The target is a bacterial DUF5615 domain-containing protein: MKFLADENVPLPSAVLLRHLGWNVRHIAEDCPSEKDSAVMKIARDEERILITFDRDYGELIFKRMLPSPAGIIYLRFEPYYPSEAGEIIAGLIETGKINFMGKFTVIRNDGHIRQRPLPV

The starting binder is a nanobody, numbered sequentially along its chain: QVQLQESGGGLVQAGGSLRLSCAASGRTKGILTMGWFRQAPGTEREFVAAIDSVFGNTYYADSVKGRFTISIDKAKNTVYLQMNSLKPEDTAVYYCAARRLTEYYGTWDYWGQGTQVTVSS

Folding the sequences together gives this model.
């Protein structure tokens, strides 16, 4: 699995995921201030699961029908600290019970997860 | 699987100090982060501080930054919260919490029973 962390994802979360062995690219390191459509194109072209706190990606995929990346993880919570998003994603991968590929996944801080297939 | 035991709470006058301890026992391998939350009557549980076991980074809520210090003794699996310059607003039950790489996600996985801190004016 390869990930792309949007600019709004704190860098310590990407660093944690890299330390745990996952391939993670962070937009702020290469392409700061990119528009959502450009970020999503990068994720699609590189076959990455996009990680974001921005709700607007749902509109791009489901209303505007832009081509889908490998997956989208939408973090719908206010993190207590910069690495928390990374910890949550790592924990989910370690369970082996959640497949992010091909899914639009919504994660809340109360443990609630919703998944919806991405359009093909 | 992980038990957390807090100690060190009590009554203290404003401006005073307390040190909380939280000992972790059981299946402690894979703990990523330990931290403290607090809850005053009639409020939601509030984040106070955290320390990660990977890099040793510390994090604080804005309301306690500069007054509280979190630290860890990895050999004892014990996290500490040094609370200085205490204010009446710091009065709460303080909970130790841990996040572990586990089968379950989305919340802090383990919680202690809490220890009362009361700051009198």
């Amino acid at each position: 699995m390869k990930f792309l962390a949007d600019e709004n994802v704190p860098l310590p979360s990407a660093v944690l995921l890299r330390h745990l062995g996952w391939n993670v690219r962070h937009i702020a390191e290469d392409c700061p201030s990119e528009k959502d459509s450009a970020v999503m194109k990068i994720a699609r072209d590189e076959e990455r699961i996009l990680i974001t706190f921005d709700r607007d990606y749902g509109e791009l995929i489901f209303k505007r029908m832009l081509p889908s990346p490998a997956g989208i993880i939408y973090l719908r919570f206010e993190p207590y600290y910069p690495s928390e998003a990374g910890e949550i994603i790592a924990g989910l991968i370690e369970t082996g019970k959640i497949n992010f590929m091909g899914k639009f996944t919504v994660i809340r801080n109360d443990g609630h997860i919703r998944q919806r297939p991405l359009p093909v | 699987q992980v038990q957390l035991q807090e100690s060190g709470g009590g009554l203290v006058q404003a401006g005073g100090s307390l040190r909380l301890s939280c000992a972790a026992s059981g299946r402690t391998k894979g703990i990523l982060t330990m931290g403290w939350f607090r809850q005053a009557p009639g409020t939601e549980r509030e984040f106070v501080a955290a320390i990660d076991s990977v890099f040793g980074n510390t994090y604080y809520a804005d309301s306690v930054k500069g007054r509280f210090t979190i630290s860890i003794d990895k050999a004892k699996n014990t996290v500490y919260l040094q609370m200085n310059s205490l204010k009446p607003e710091d009065t709460a039950v303080y909970y130790c919490a841990a996040r572990r790489l586990t089968e379950y996600y989305g919340t802090w996985d383990y919680w202690g029973q809490g220890t009362q801190v009361t700051v009198s004016s």

The site combines a helical face of the target (including L16, H19, E84, E87 and G91) with loops at Y80 to P82 and R108 to H112. Initially, the binder's framework and CDR2 gather around target Y80 and Y81, V54 and F55 meet the helix carrying H19, and CDR1 and CDR3 converge on target E87. All structures are models, and every binding outcome is a computed prediction, not a measurement. Each mutant is compared with the parent sequence, the best design up to that point.

## Mutant 1: V54I and T102G

Binder V54, in CDR2, rests against target L16 and H19, while T102, in CDR3, grazes G91 and T95. The pair is predicted to boost binding and becomes the parent sequence. I54 leans on H19, and G102 lies lightly along G91, E94 and T95. Glycine may let the loop approach the helix more easily, but neither mutation can be credited separately.

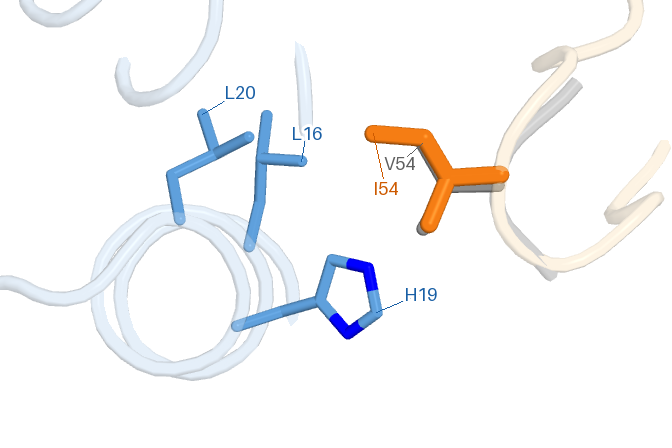
V54I beside target L16, H19 and L20, with the old side chain gray, the new one orange and target residues blue. Each close-up shows one of several predicted models, with close polar atoms joined by dashes; the text follows the consensus of the predictions, so the two can differ.

## Mutant 2: L101R and G102V

In CDR3, L101 contacts target A90 and E94, and G102 skims the same helix. Predicted affinity falls sharply, and the mutant cannot be placed reliably. Arginine could in principle pair with E94, but burying its charge, or fitting a branched valine beside the helix, may be too costly.

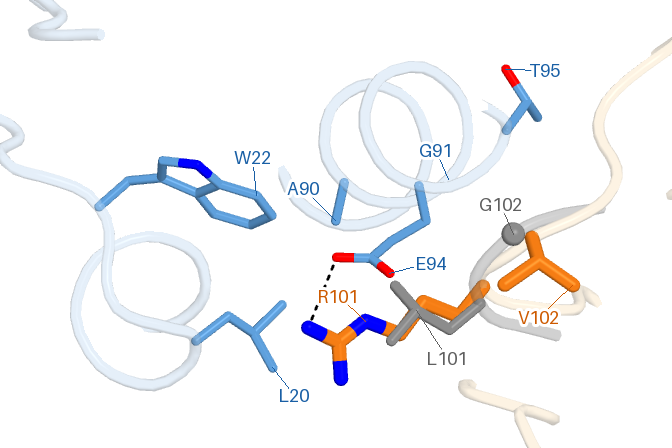
L101R and G102V near target A90, G91, E94 and T95.

## Mutant 3: T33S and Y59T

CDR1's T33 hydrogen-bonds to target E87; CDR2's Y59 covers Y81 and P82 and hydrogen-bonds to S83. The combination is computed to be unfavorable. S33 keeps its bond and adds contact with Y81. T59 still reaches Y81 and P82 but not S83, and binder F47 loses Y81. Threonine may be a poor substitute for a broad ring here.

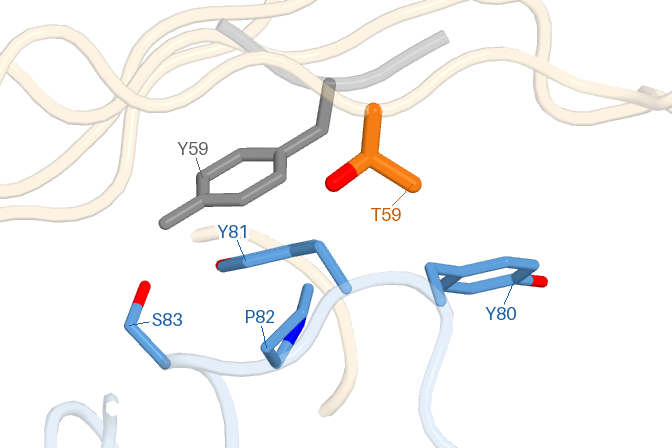
Y59T beside target Y80, Y81, P82 and S83.

## Mutant 4: L32F and Y59I

Binder L32, in CDR1, lies against target E87, and Y59 against Y81, P82 and S83. These mutations are predicted to be severely damaging. Without a dependable model of the complex, crowding at 32 and loss of the flat ring at 59 both remain possible causes.

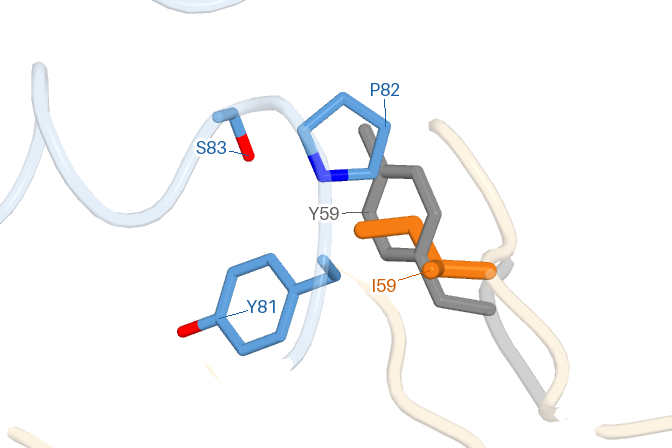
Y59I near target Y81, P82 and S83.

## Mutant 5: L101F

Binder L101 sits against target A90 and E94. Phenylalanine here is predicted to diminish binding. The ring keeps those partners and also reaches L20, so the contacts do not explain the loss; leucine's shape may simply fit better.

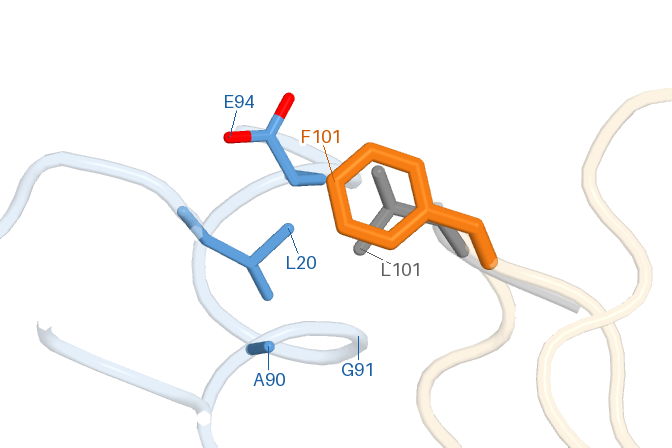
L101F among target L20, A90, G91 and E94.

## Mutant 6: R99S

R99, in CDR3, forms salt bridges with target E84 and E87. With serine, predicted affinity falls. S99 hydrogen-bonds to E87, and the neighbors shift: binder T33 and T107 gain target Y81 while F47 and A50 lose it, and T107 bonds to E84. These gains apparently do not repay the lost charge pairing and packing.

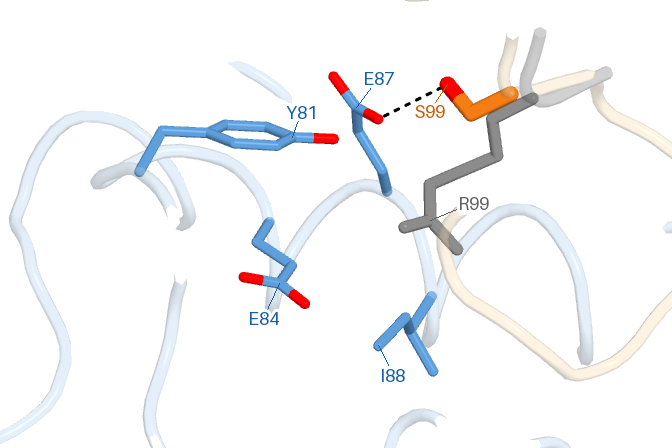
R99S near target Y81, E84, E87 and I88.

## Mutant 7: T33N and Y104V

In the parent sequence, T33 bonds to target E87, and CDR3's Y104 nestles against L92 and I113. The result is computed to be unfavorable, and the binding geometry is uncertain. Valine may be too short for this hydrophobic patch, though N33 could also contribute.

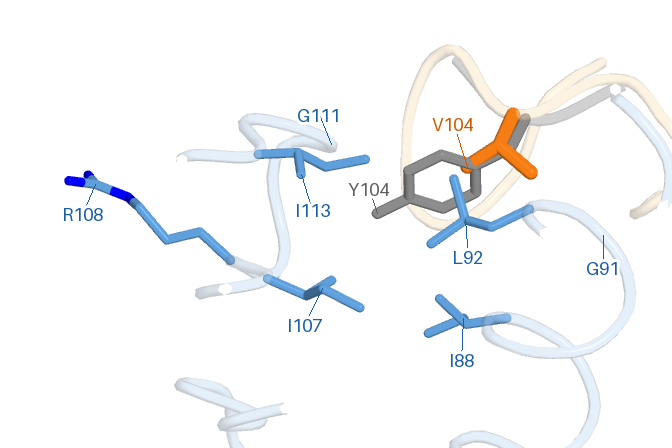
Y104V near target I88, L92, I107 and I113.

## Mutant 8: Y59Q and Y104I

Both binder tyrosines are replaced: Y59 from beside target Y81 to S83, and Y104 from beside L92 and I113. Predicted affinity falls steeply, and no trustworthy arrangement emerges. Lost aromatic surface is a plausible cause, at either position or both.

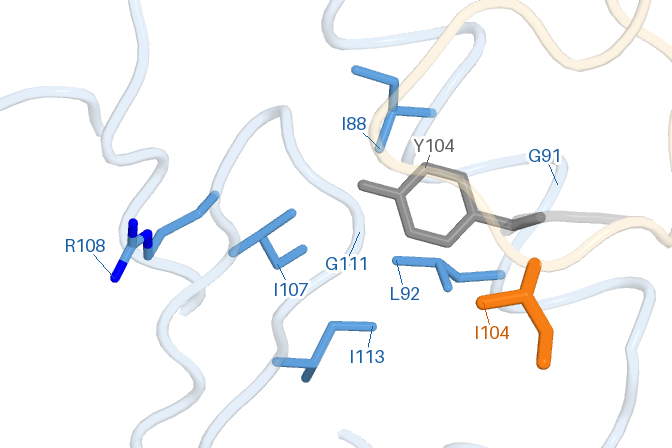
Y104I near target I88, L92, I107 and I113.

## Mutant 9: I54V and Y59F

Binder I54 touches target H19, and Y59 offers its ring to Y81 and P82 and its hydroxyl to S83. The pair is predicted to be tolerated, with little change, and the parent sequence stays. V54 regains L16, while F59 keeps the ring contacts without the hydrogen bond. Unless the mutations offset each other, the ring matters more than the hydroxyl.

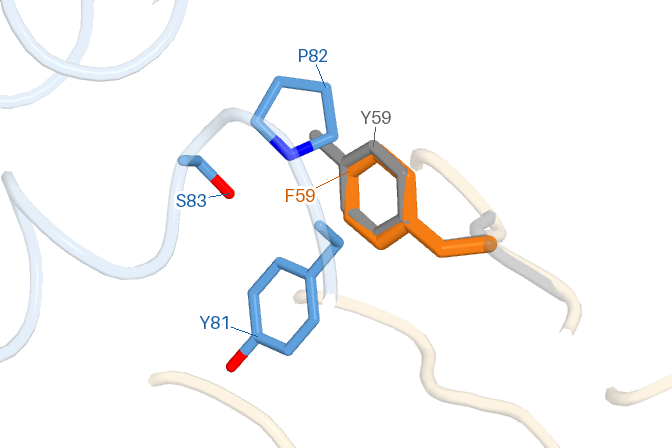
Y59F beside target Y81, P82 and S83.

## Mutant 10: R99F

Binder R99 pairs with the acidic target residues E84 and E87. An aromatic replacement is predicted to be damaging. F99 rests on E87, binder A50 loses target Y81, and F55 loses L16. A nonpolar ring probably leaves the carboxylates short of polar partners.

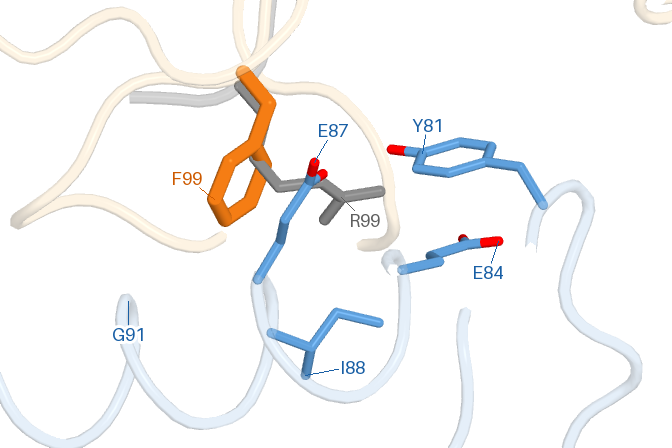
R99F near target Y81, E84, E87 and I88.

## Mutant 11: Y105R

CDR3's Y105 touched target L92 and I113 in the starting design but has no persistent contact in the parent sequence. Arginine is computed to be favorable and is carried forward. R105 also stays clear of the target, while binder Y104 gains G111. The benefit may be indirect, through loop shape or attraction to this acidic region.

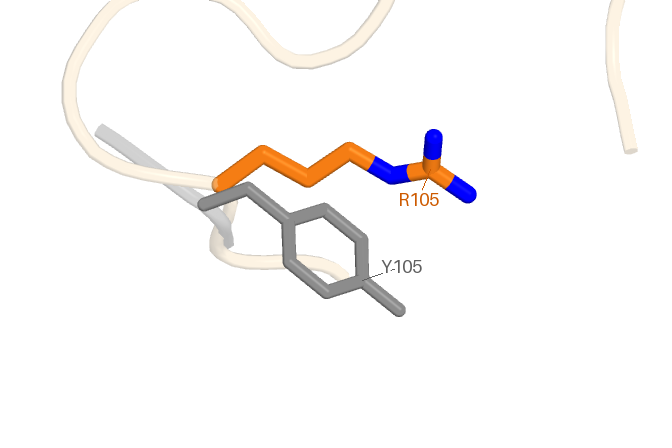
Y105R, with no target residue close enough to be drawn.

## Mutant 12: R99N

Binder R99 still bridges target E84 and E87. Asparagine is predicted to diminish binding greatly, and the complex is poorly defined. A short, neutral amide presumably cannot replace the salt bridges in these surroundings.

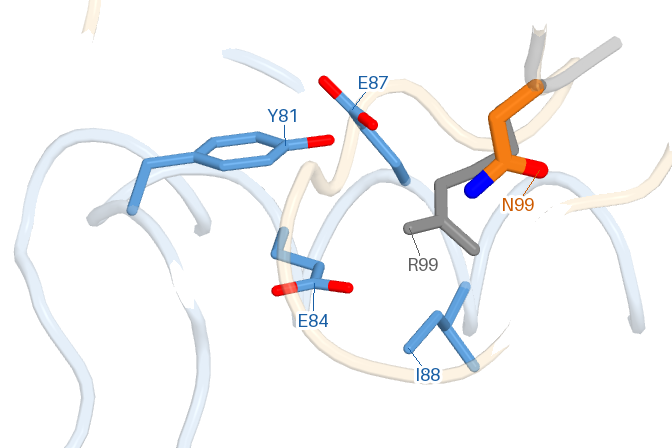
R99N laid onto the earlier design's pose, near target Y81, E84, E87 and I88.

## Mutant 13: R99N and W108F

The same mutation at R99, partner of target E84 and E87, is combined with one at W108, which contacts Y81 from CDR3. Predicted affinity rises, and this becomes the parent sequence. N99 hydrogen-bonds to E87 and F108 retains Y81. Binder Y104 gains a bond to the backbone of target R108, T107 reaches Y80 and T33 reaches Y81, while Y59 loses its S83 bond.

Only W108F separates this from mutant 12, so it rescues N99, perhaps because a smaller ring lets CDR3 settle differently. Its effect alongside R99 is untested.

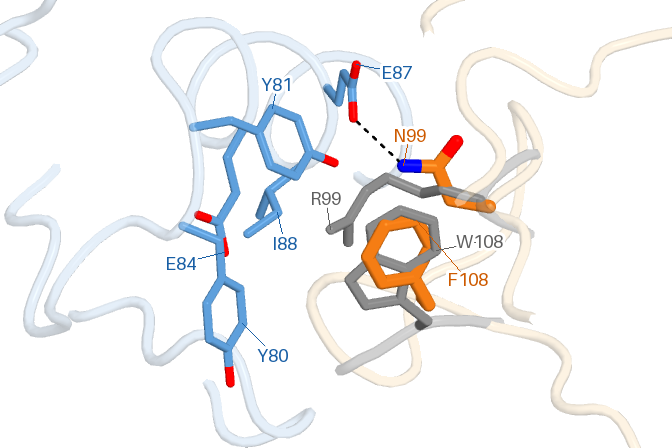
R99N and W108F near target Y80, Y81, E84 and E87.

## Mutant 14: Y104G and F108I

Binder Y104 now lies against target I88, L92 and G111 and bonds to the backbone of R108 and G111; F108 contacts Y81. Removing both rings is computed to be highly unfavorable. G104 and I108 only brush the target. Binder T107 loses Y80 and Y81, and F55 loses L16. New contacts from N99 to Y81 and T107 to G111 seemingly cannot replace the aromatic packing.

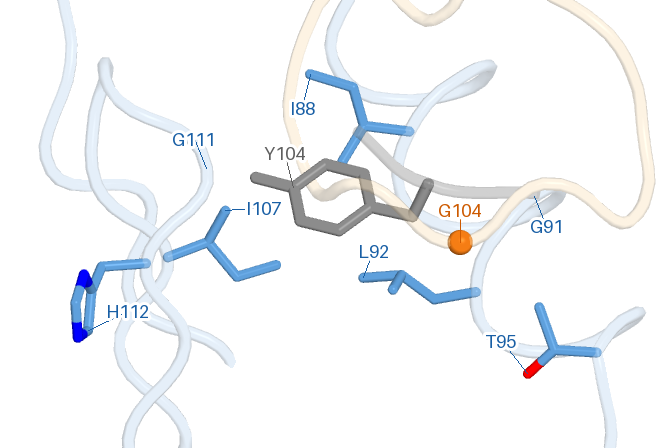
Y104G near target I88, L92, I107 and G111.

## Mutant 15: N99R and E103N

Binder N99 bonds to target E87, while E103, in CDR3, grazes G91, L92 and T95. The pair is predicted to be very damaging. R99 restores the salt bridges to E84 and E87, and N103 remains peripheral. However, binder Y104 loses its G111 bond and T107 loses Y81 and its E84 bond. Arginine may compete with T107 for E84, or E103 may support the loop's shape.

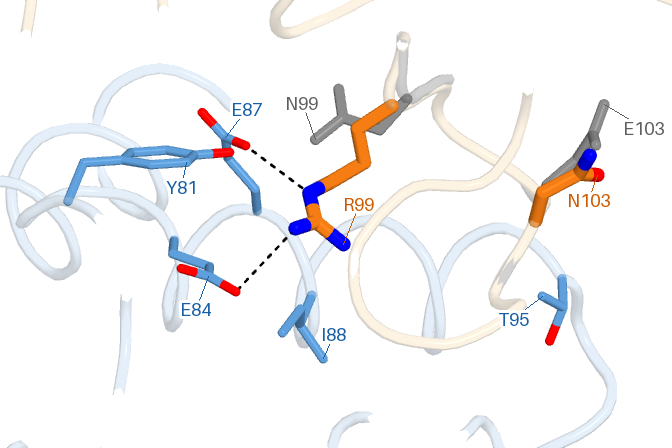
N99R and E103N near target Y81, E84, E87 and T95.

## Mutant 16: L32Y and E103S

Binder L32 contacts target E87, and E103 sits at the edge of the helix near T95. Predicted affinity falls a long way. Neither new side chain keeps a stable contact, and again binder Y104 loses its G111 bond and T107 loses Y81. The repeated losses suggest a supporting role for E103, although an aromatic at 32 also featured in mutant 4.

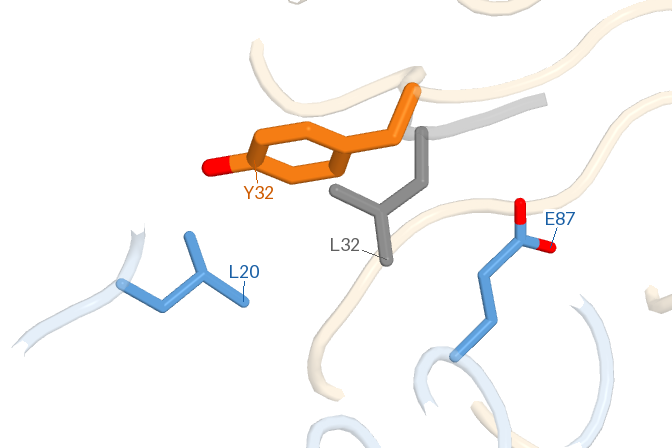
L32Y near target L20 and E87.

## Mutant 17: T33A and S53A

Binder T33 touches target Y81 and bonds to E87; S53, in CDR2, has no lasting target contact. The alanines are predicted to be advantageous and join the parent sequence. A33 only brushes Y81 and E87, A53 stays away, and binder Y104 gains contact with H112. The T33 hydrogen bond appears dispensable here, perhaps because N99 also serves E87, but the contacts do not clearly explain the gain.

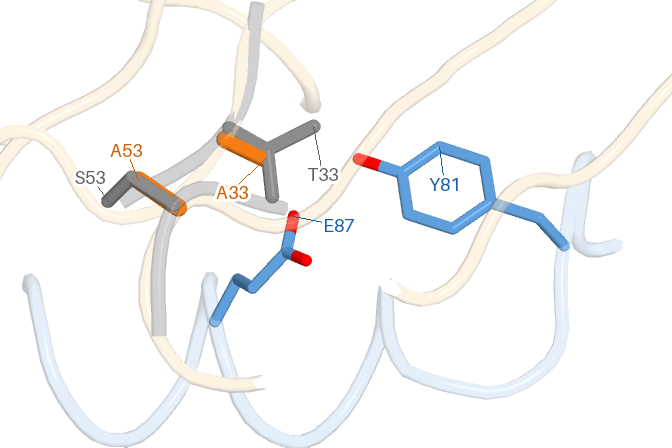
T33A and S53A, with target Y81 and E87.

## Mutant 18: G102L

Binder G102 now makes a backbone-to-backbone hydrogen bond with target G91. Leucine is computed to be strongly unfavorable. L102 holds no contact, binder L101 loses E94, and Y104 loses both its packing and its bond with H112. A side chain here probably prevents close approach to the helix, consistent with mutants 1 and 2.

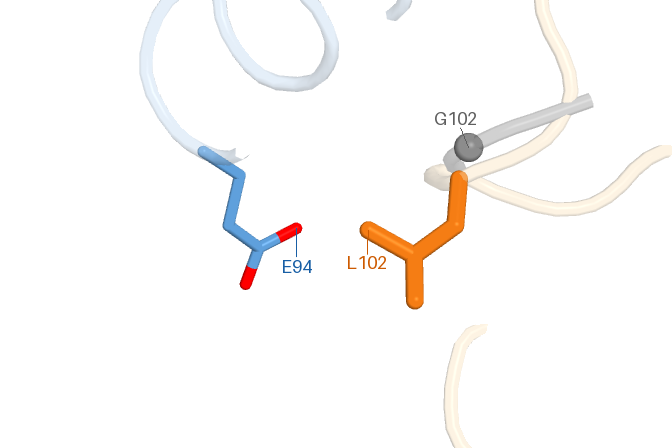
G102L near target E94, with the old binder laid onto the new pose.

## The resulting design

The best design overall is mutant 17: QVQLQESGGGLVQAGGSLRLSCAASGRTKGILAMGWFRQAPGTEREFVAAIDAIFGNTYYADSVKGRFTISIDKAKNTVYLQMNSLKPEDTAVYYCAANRLGEYRGTFDYWGQGTQVTVSS

It carries T33A, S53A, V54I, R99N, T102G, Y105R and W108F. Its modelled interface is well defined, and its predicted binding is far better than that of the starting design.

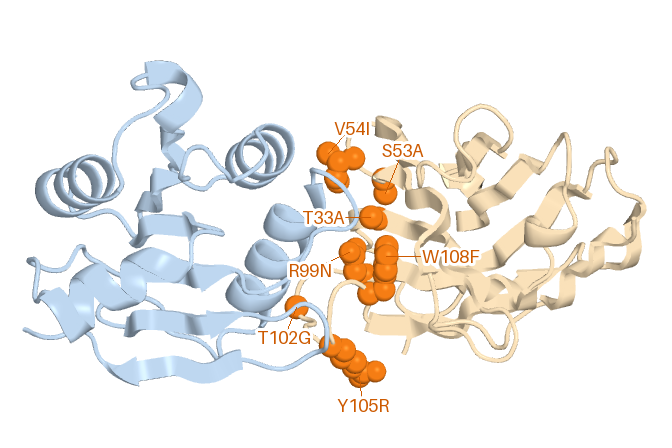
The final complex, target pale blue and binder pale orange, with side chains that differ from the start as orange spheres.

## What this target wants

The predictions favor aromatic cover for target Y80 to P82, supplied by binder F37, F47, Y59 and F108. At 59, phenylalanine appears acceptable, whereas every mutant lacking the ring fares worse. Binder I54 and F55 provide hydrophobic contact around target L16 and H19.

Along the central helix, the models favor leucine at binder 101 and glycine at 102, whose backbone can meet target G91. Y104 fills the hydrophobic patch around target I88, L92 and I113 while bonding to the neighboring loop, and T107 links target Y80, Y81, E84 and N109. Target E87 favors a polar partner at binder 99, chosen together with 108: arginine with tryptophan or, better, asparagine with phenylalanine. Alanines at 33 and 53 and arginine at 105 are also favored, despite little direct contact.

The predictions argue against phenylalanine at 99 or 101 and bulk at 102. Aromatics at 32, replacement of E103 and smaller residues at 104 also look risky, though each appears only alongside another mutation.